Shaping a minibinder against a DUF4936 protein

The starting design was a minibinder of 91 residues with three helices, set against a DUF4936 domain-containing protein from Parazoarcus communis.

Target: MQVARPALSHLFIYYKVNAGLDASGVKARVRSMQASLAHRTGIQGRLFVREDAGTTWMEVYPPAPDPVAFMQALNEEVERAGLPLLLADGNQRHIETFIECA

Starting binder: SLEEELRGLERKLRGVFDGIKEVARNAREPIAIQLAKEVIEAIQDAKRSAERLIRKAKGRNAKVYDDAKSVLFILNVPEEVMREVLAILQS

Co-folded model of the target and the binder:
Amino acid sequence: MQVARPALSHLFIYYKVNAGLDASGVKARVRSMQASLAHRTGIQGRLFVREDAGTTWMEVYPPAPDPVAFMQALNEEVERAGLPLLLADGNQRHIETFIECA
Amino acid sequence: SLEEELRGLERKLRGVFDGIKEVARNAREPIAIQLAKEVIEAIQDAKRSAERLIRKAKGRNAKVYDDAKSVLFILNVPEEVMREVLAILQS
């Protein structure tokens, strides 16, 4: 049985980071948040950074068994890590999810 | 105008994510394989459009240039995911 097939609800998050911030420091903070989230939830995220201009970042999370609980945990960890303070002015974390189709 | 082309590109990006949602919604159905293939094709089309807009905007409109490059970058990630999904569906 292909148990993994029905769980195709990947979560994509992208945003622009304030260009004045040290990219290595931002990366460390995001990776630390992702590690804490993985510890709580068992869900390991991935992080992608646009290398040339350095401001566009993308997080991807594989399907979670309980997407609602995962989103709550993610929101808590994002706030605890202060990630909204790292965004370029007027920018927000853009969230694309498969679960809210009903 | 270059700004209109950027809005078109952003609509393509939205369409890609909408297609990914459709694959997930139909993951247990035989049509999911066809839907996943269609999403991958839409991603490739959006990437070609982004590449064209990047070239048109270079040296002419810095905001459109940078935003189109951001879209191209963003598209690489769902492309990787959808190829993994397609492989799972076909296994």

Every structure and binding outcome here came from a prediction model, and nothing was measured in the lab.

The binder laid helices 1 and 3 across the target's strands. Its F17, F73, I74 and V77 covered a largely hydrophobic surface that included target F12, Y14, F48 and M58. Around this patch, binder acids paired with target K16, R46 and R50. All replacements below were in the binder, each variant being built on and compared with the best design so far.

1. With D to G at position 66, the modelled interaction got weaker. The helix 3 aspartate had formed salt bridges with target K16 and R50 and a hydrogen bond to the R50 backbone. Glycine held no steady contact, which suggests that this basic patch favors an acidic partner.

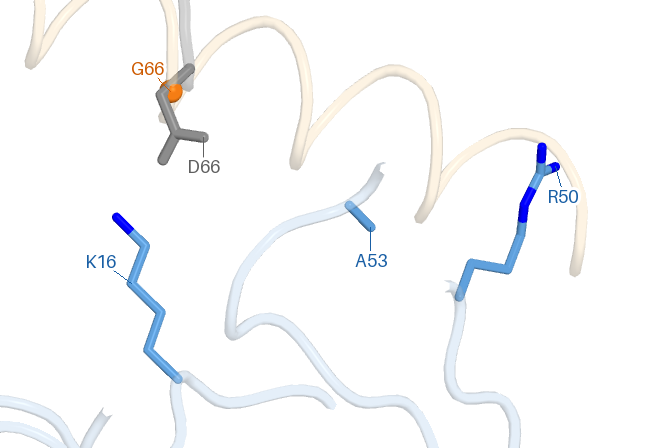
D to G at position 66 near target K16, R50 and A53, with the old side chain gray, the new one orange and target residues blue. Dashes in these pictures mark polar contacts in a single prediction; a bond that most other predictions lack is treated as absent in the text.

2. R to M at position 14 and A to G at position 24, both in helix 1, lowered predicted affinity. Methionine lay against target E96 without arginine's salt bridge, and glycine lost alanine's contact with target L8. Either could have been responsible.

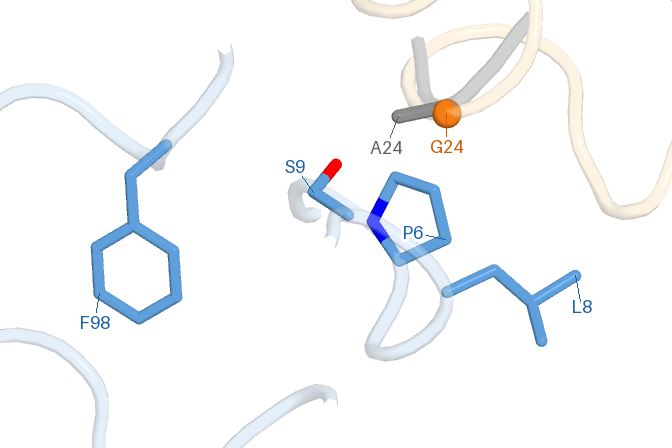
A to G at position 24, with target P6, L8, S9 and F98.

3. I to E at position 88 left the ranking about the same. Neither side chain, late in helix 3, steadily touched the target, and the replacement was not kept.

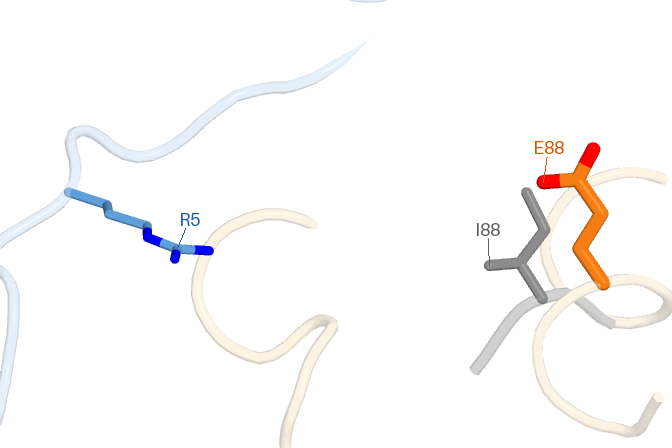
I to E at position 88, with target R5.

4. After K to R at position 21, predicted affinity hardly moved. Lysine had rested on target T97, whereas arginine reached from helix 1 to pair with E96 and lean on F98. The new salt bridge brought no evident benefit, so lysine stayed.

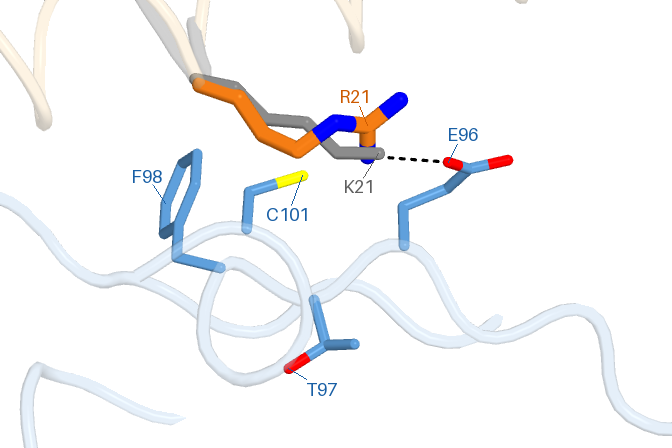
K to R at position 21, with target E96, T97, F98 and C101.

5. R to I at position 14 with L to K at position 89 made the design far less likely to bind, by the model. Isoleucine lost the link to target E96. In helix 3, leucine had only grazed target R5 and L8, and lysine made no steady contact. A positive charge near R5 may have been unwelcome, but the replacements were not separated.

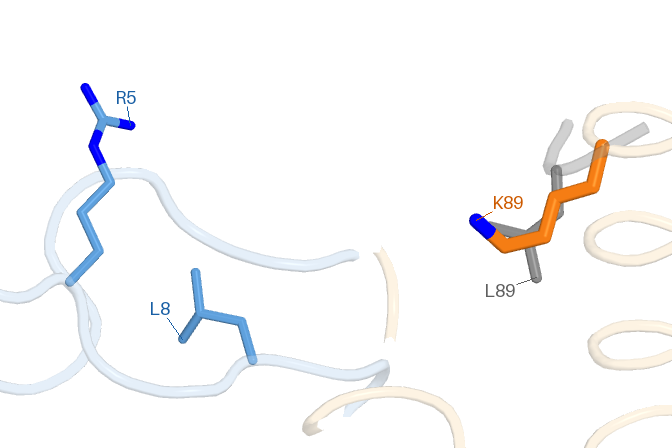
L to K at position 89, with target R5 and L8.

6. A to V at position 24 and I to Y at position 74 were together strongly disfavored by the calculation. Valine added target F98 to alanine's contact with L8, and tyrosine kept isoleucine's partners on helix 3's face, target Y14, T56 and M58. Binder I20 came off target F12, while binder F73 gained W57. The larger side chains may have disturbed a close fit.

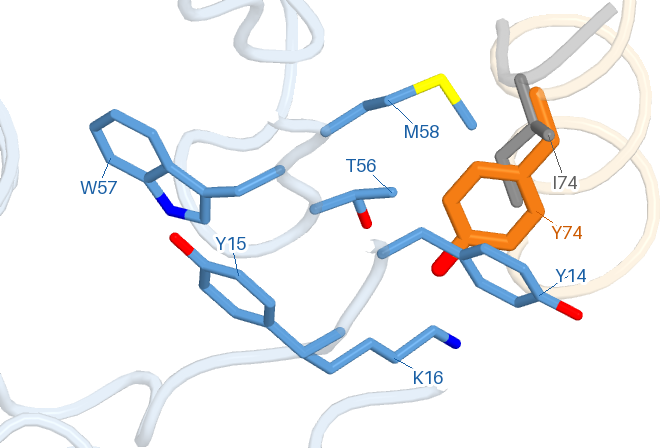
I to Y at position 74, with target Y14, Y15, K16, T56, W57 and M58.

7. S to T at position 91 made no real difference to the prediction. This terminal residue had no lasting hold on the target in either form, and serine remained.

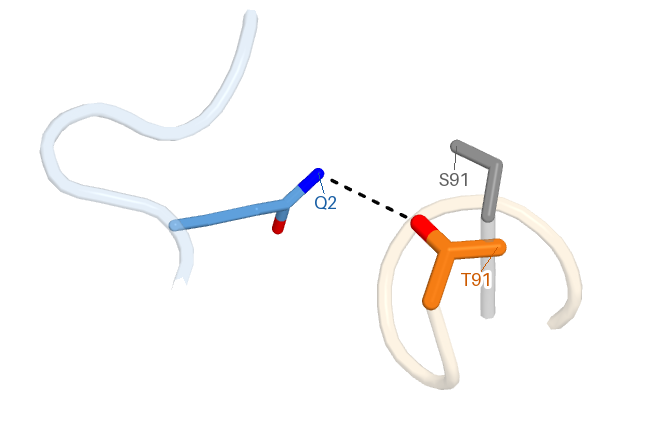
S to T at position 91, with target Q2.

8. With R to N at position 14, the design ranked much as before. Asparagine only brushed target E96, so arginine's salt bridge appeared dispensable, and its loss alone was unlikely to explain variants 2 and 5. Arginine was retained.

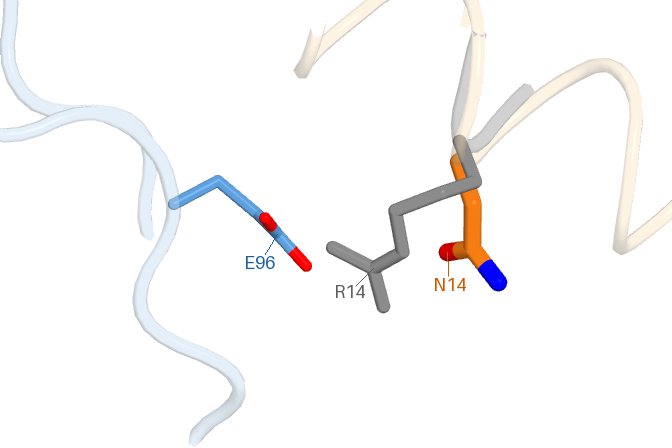
R to N at position 14, with target E96.

9. D to E at position 45 and Y to E at position 65 raised predicted affinity, and this became the best design so far. Neither position, in helices 2 and 3 respectively, steadily contacted the target before or after. The salt bridges from binder R14 to target E96 and binder K69 to target D52 even dropped out of this model, though they later reappeared. The contacts did not explain the gain, and neither replacement could be credited alone.

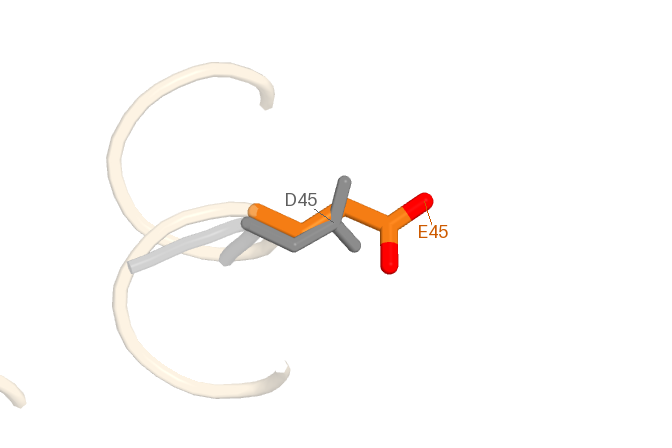
D to E at position 45, with no target residue close enough to draw.

10. R to H at position 25 plus S to L at position 70 ranked far worse, and the model could not place the binder with confidence. R25, in helix 1, had made no steady contact, but S70, in helix 3, had hydrogen-bonded to target R50 and T56. Leucine cannot make those side-chain bonds, making it the likelier, though unproven, cause.

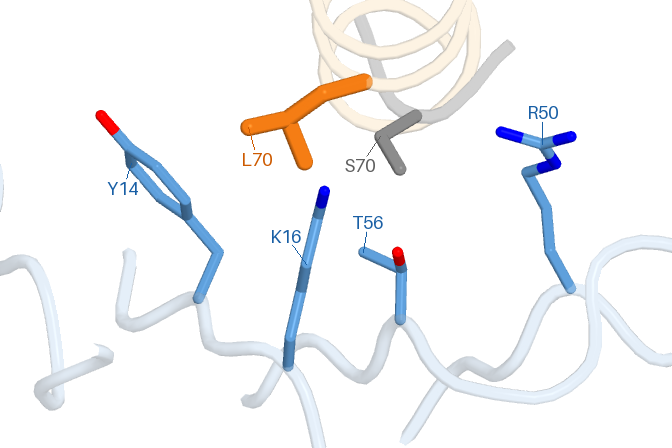
S to L at position 70, with target Y14, K16, R50 and T56.

11. F to Y at position 73 made the modelled interaction much weaker. Phenylalanine, midway along helix 3, had nestled against target F48, V49, R50 and T56. Tyrosine gained a hydrogen bond to the V49 backbone but lost T56. Accommodating the hydroxyl probably shifted the ring or cost more in shed water than the bond repaid.

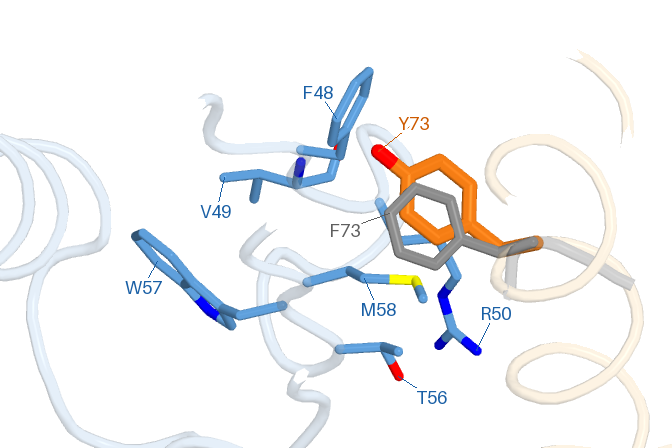
F to Y at position 73, with target F48, V49, R50, T56, W57 and M58.

12. P to L at position 78 was favored by the calculation and was carried forward. Proline had touched target F12, and leucine reached M58 as well. Nearby, binder F73 gained target W57 and M58, while I74 lost T56 and V77 lost F12. Proline lacks the backbone NH that a helix uses for hydrogen bonding, so removing it may have helped helix 3 settle, quite apart from leucine's added reach.

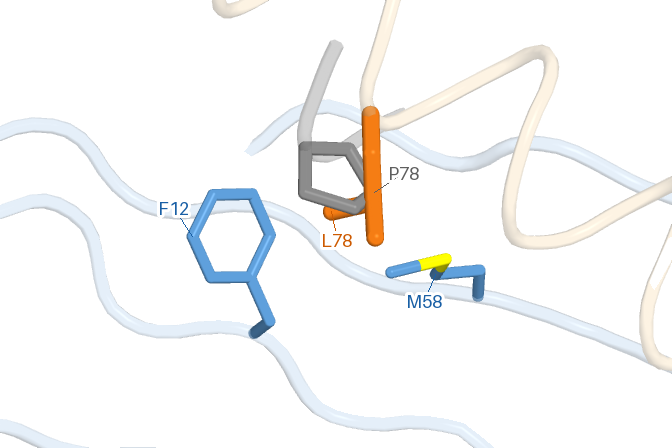
P to L at position 78, with target F12 and M58.

13. R to H at position 14 left predicted affinity essentially unchanged and was not adopted. Histidine scarcely reached target E96, and binder I20 lost a contact with target F98. Like asparagine, a neutral polar residue served about as well as arginine.

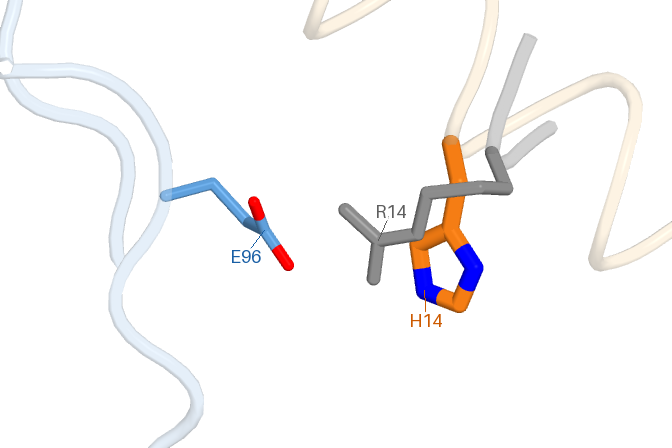
R to H at position 14, with target E96.

14. A to Y at position 27 with S to D at position 70 ranked about level, and neither was kept. In the loop after helix 1, tyrosine met target L8 where alanine had met P6. Aspartate preserved the hydrogen bond to target T56 and formed salt bridges with K16 and R50, but binder D67 lost its own to K16. The acids may simply have traded a partner.

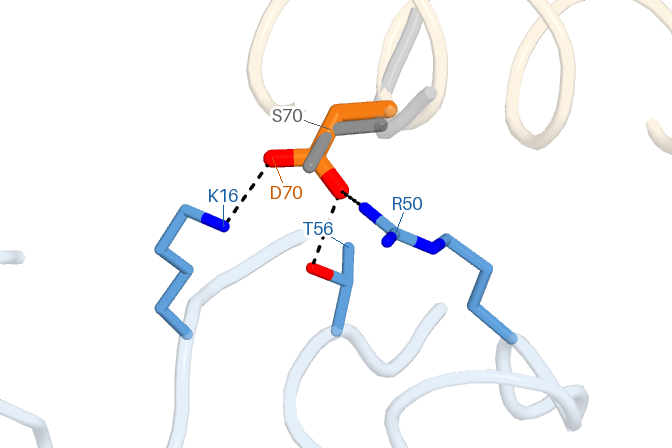
S to D at position 70, with target K16, R50 and T56.

15. For S to D at position 70 with L to A at position 78, the modelled interaction was about as strong as before. Aspartate again took target K16 from binder D67. Alanine lost M58 and barely met F12, while helix 1 contacts shifted from target F98 toward T97. Unless aspartate masked a loss, this hinted that removing proline had mattered more than adding leucine's bulk. S70 and L78 stayed.

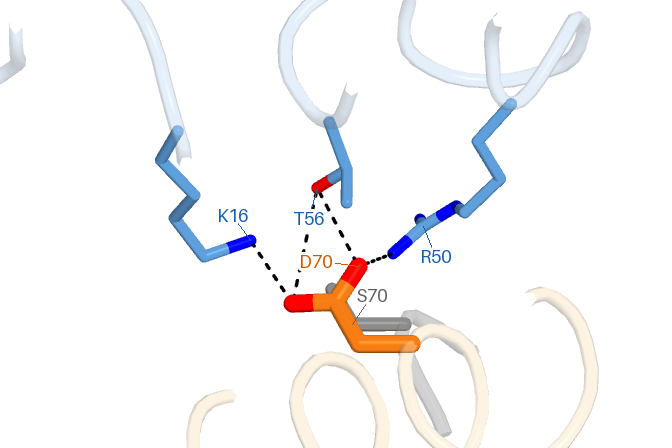
S to D at position 70, with target K16, R50 and T56.

16. F to M at position 17 and R to K at position 25 made binding less likely, by the model. From helix 1, phenylalanine had covered target F12, Y14 and E96, and methionine kept only E96. Position 25 stayed clear of the target, so lost aromatic packing was the more plausible cause.

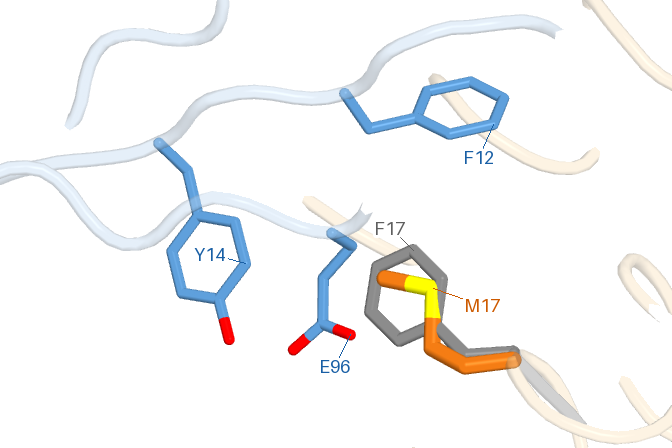
F to M at position 17, with target F12, Y14 and E96.

17. When E to H at position 84 was tried, predicted affinity fell. In the best design so far, this helix 3 glutamate formed a salt bridge with target R46. Histidine, shorter and mostly neutral, made no steady contact, and a new contact between binder F17 and target F98 apparently did not compensate.

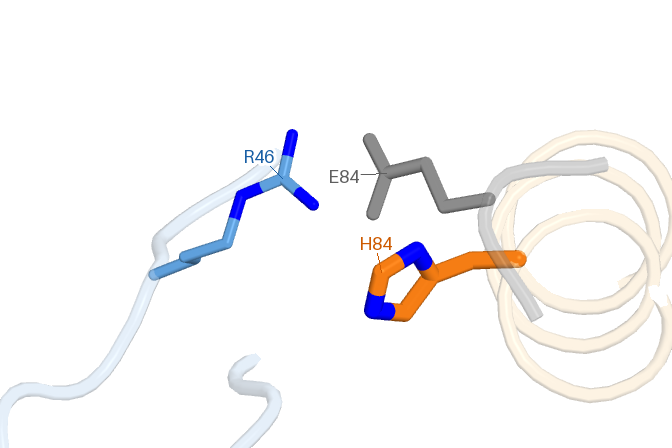
E to H at position 84, with target R46.

18. F to Y at position 73, now alongside L78, ranked worse. Tyrosine again hydrogen-bonded to the backbone of target V49. It kept T56 this time but gave up phenylalanine's contacts with W57 and M58, again suggesting that the hydroxyl compromised the ring's fit.

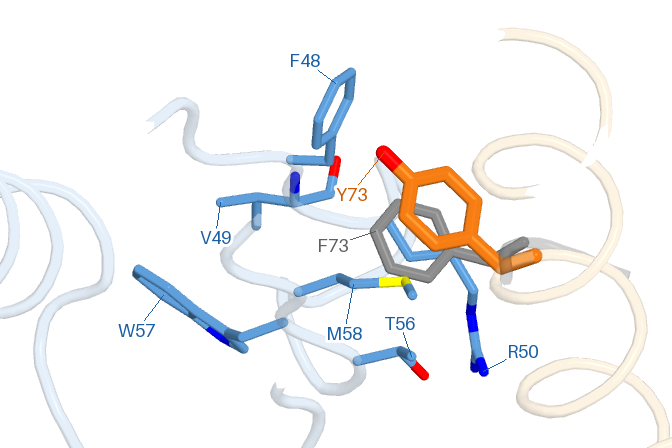
F to Y at position 73, with target F48, V49, R50, T56, W57 and M58.

19. A to S at position 24 was neither favored nor disfavored by the calculation. Alanine by then only skimmed target L8 and S9. Serine made a hydrogen bond to S9, perhaps worth little more than one to water, and was not kept.

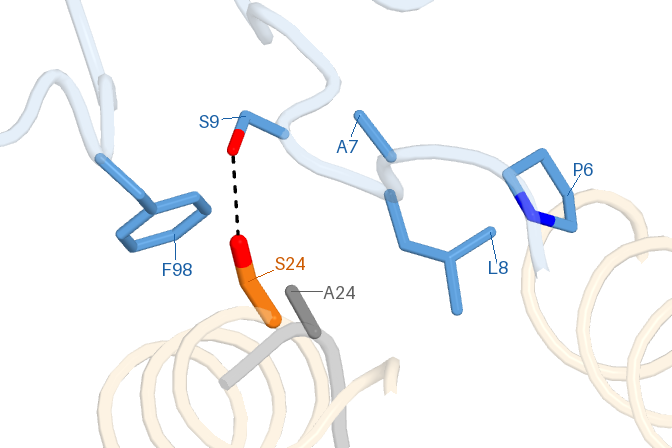
A to S at position 24, with target P6, A7, L8, S9 and F98.

The best design overall was variant 12, carrying D to E at position 45, Y to E at position 65 and P to L at position 78. It ranked far better than the start, with a confidently predicted interface.

Final binder: SLEEELRGLERKLRGVFDGIKEVARNAREPIAIQLAKEVIEAIQEAKRSAERLIRKAKGRNAKVEDDAKSVLFILNVLEEVMREVLAILQS

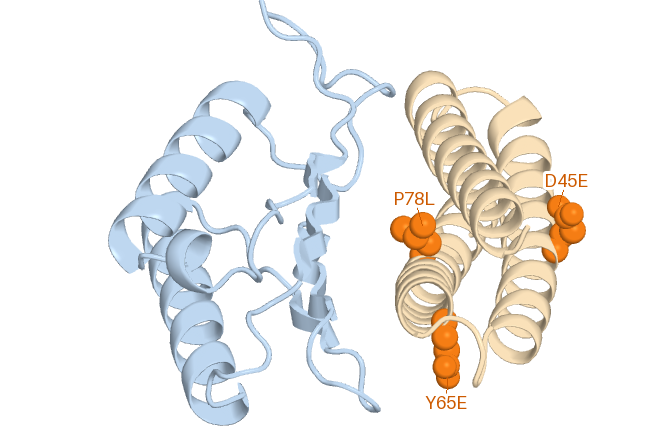
The final complex, with the target pale blue, the binder pale orange and side chains that differ from the start as orange spheres.

For this target, the predictions favored a hydrophobic center flanked by acids. In the center, they favored phenylalanine at binder position 73, against target F48 and its neighbors, and probably at 17, over target F12 and Y14. Binder I74, V77, L78 and V81 filled in around them. On the flanks, they favored D66 facing target K16 and R50, and E84 facing R46, with D67 and E80 joining those same patches. Position 70 suited a small polar residue, serine or aspartate, able to hydrogen-bond to target T56.

The calculations argued against proline at 78, tyrosine at 73 and removing the acid at 66 or 84. With less certainty, because these came in pairs, they also disfavored extra bulk at 74 and hydrophobic replacements at 14 or 70. Added polar contacts from positions 21 and 24 brought no predicted gain.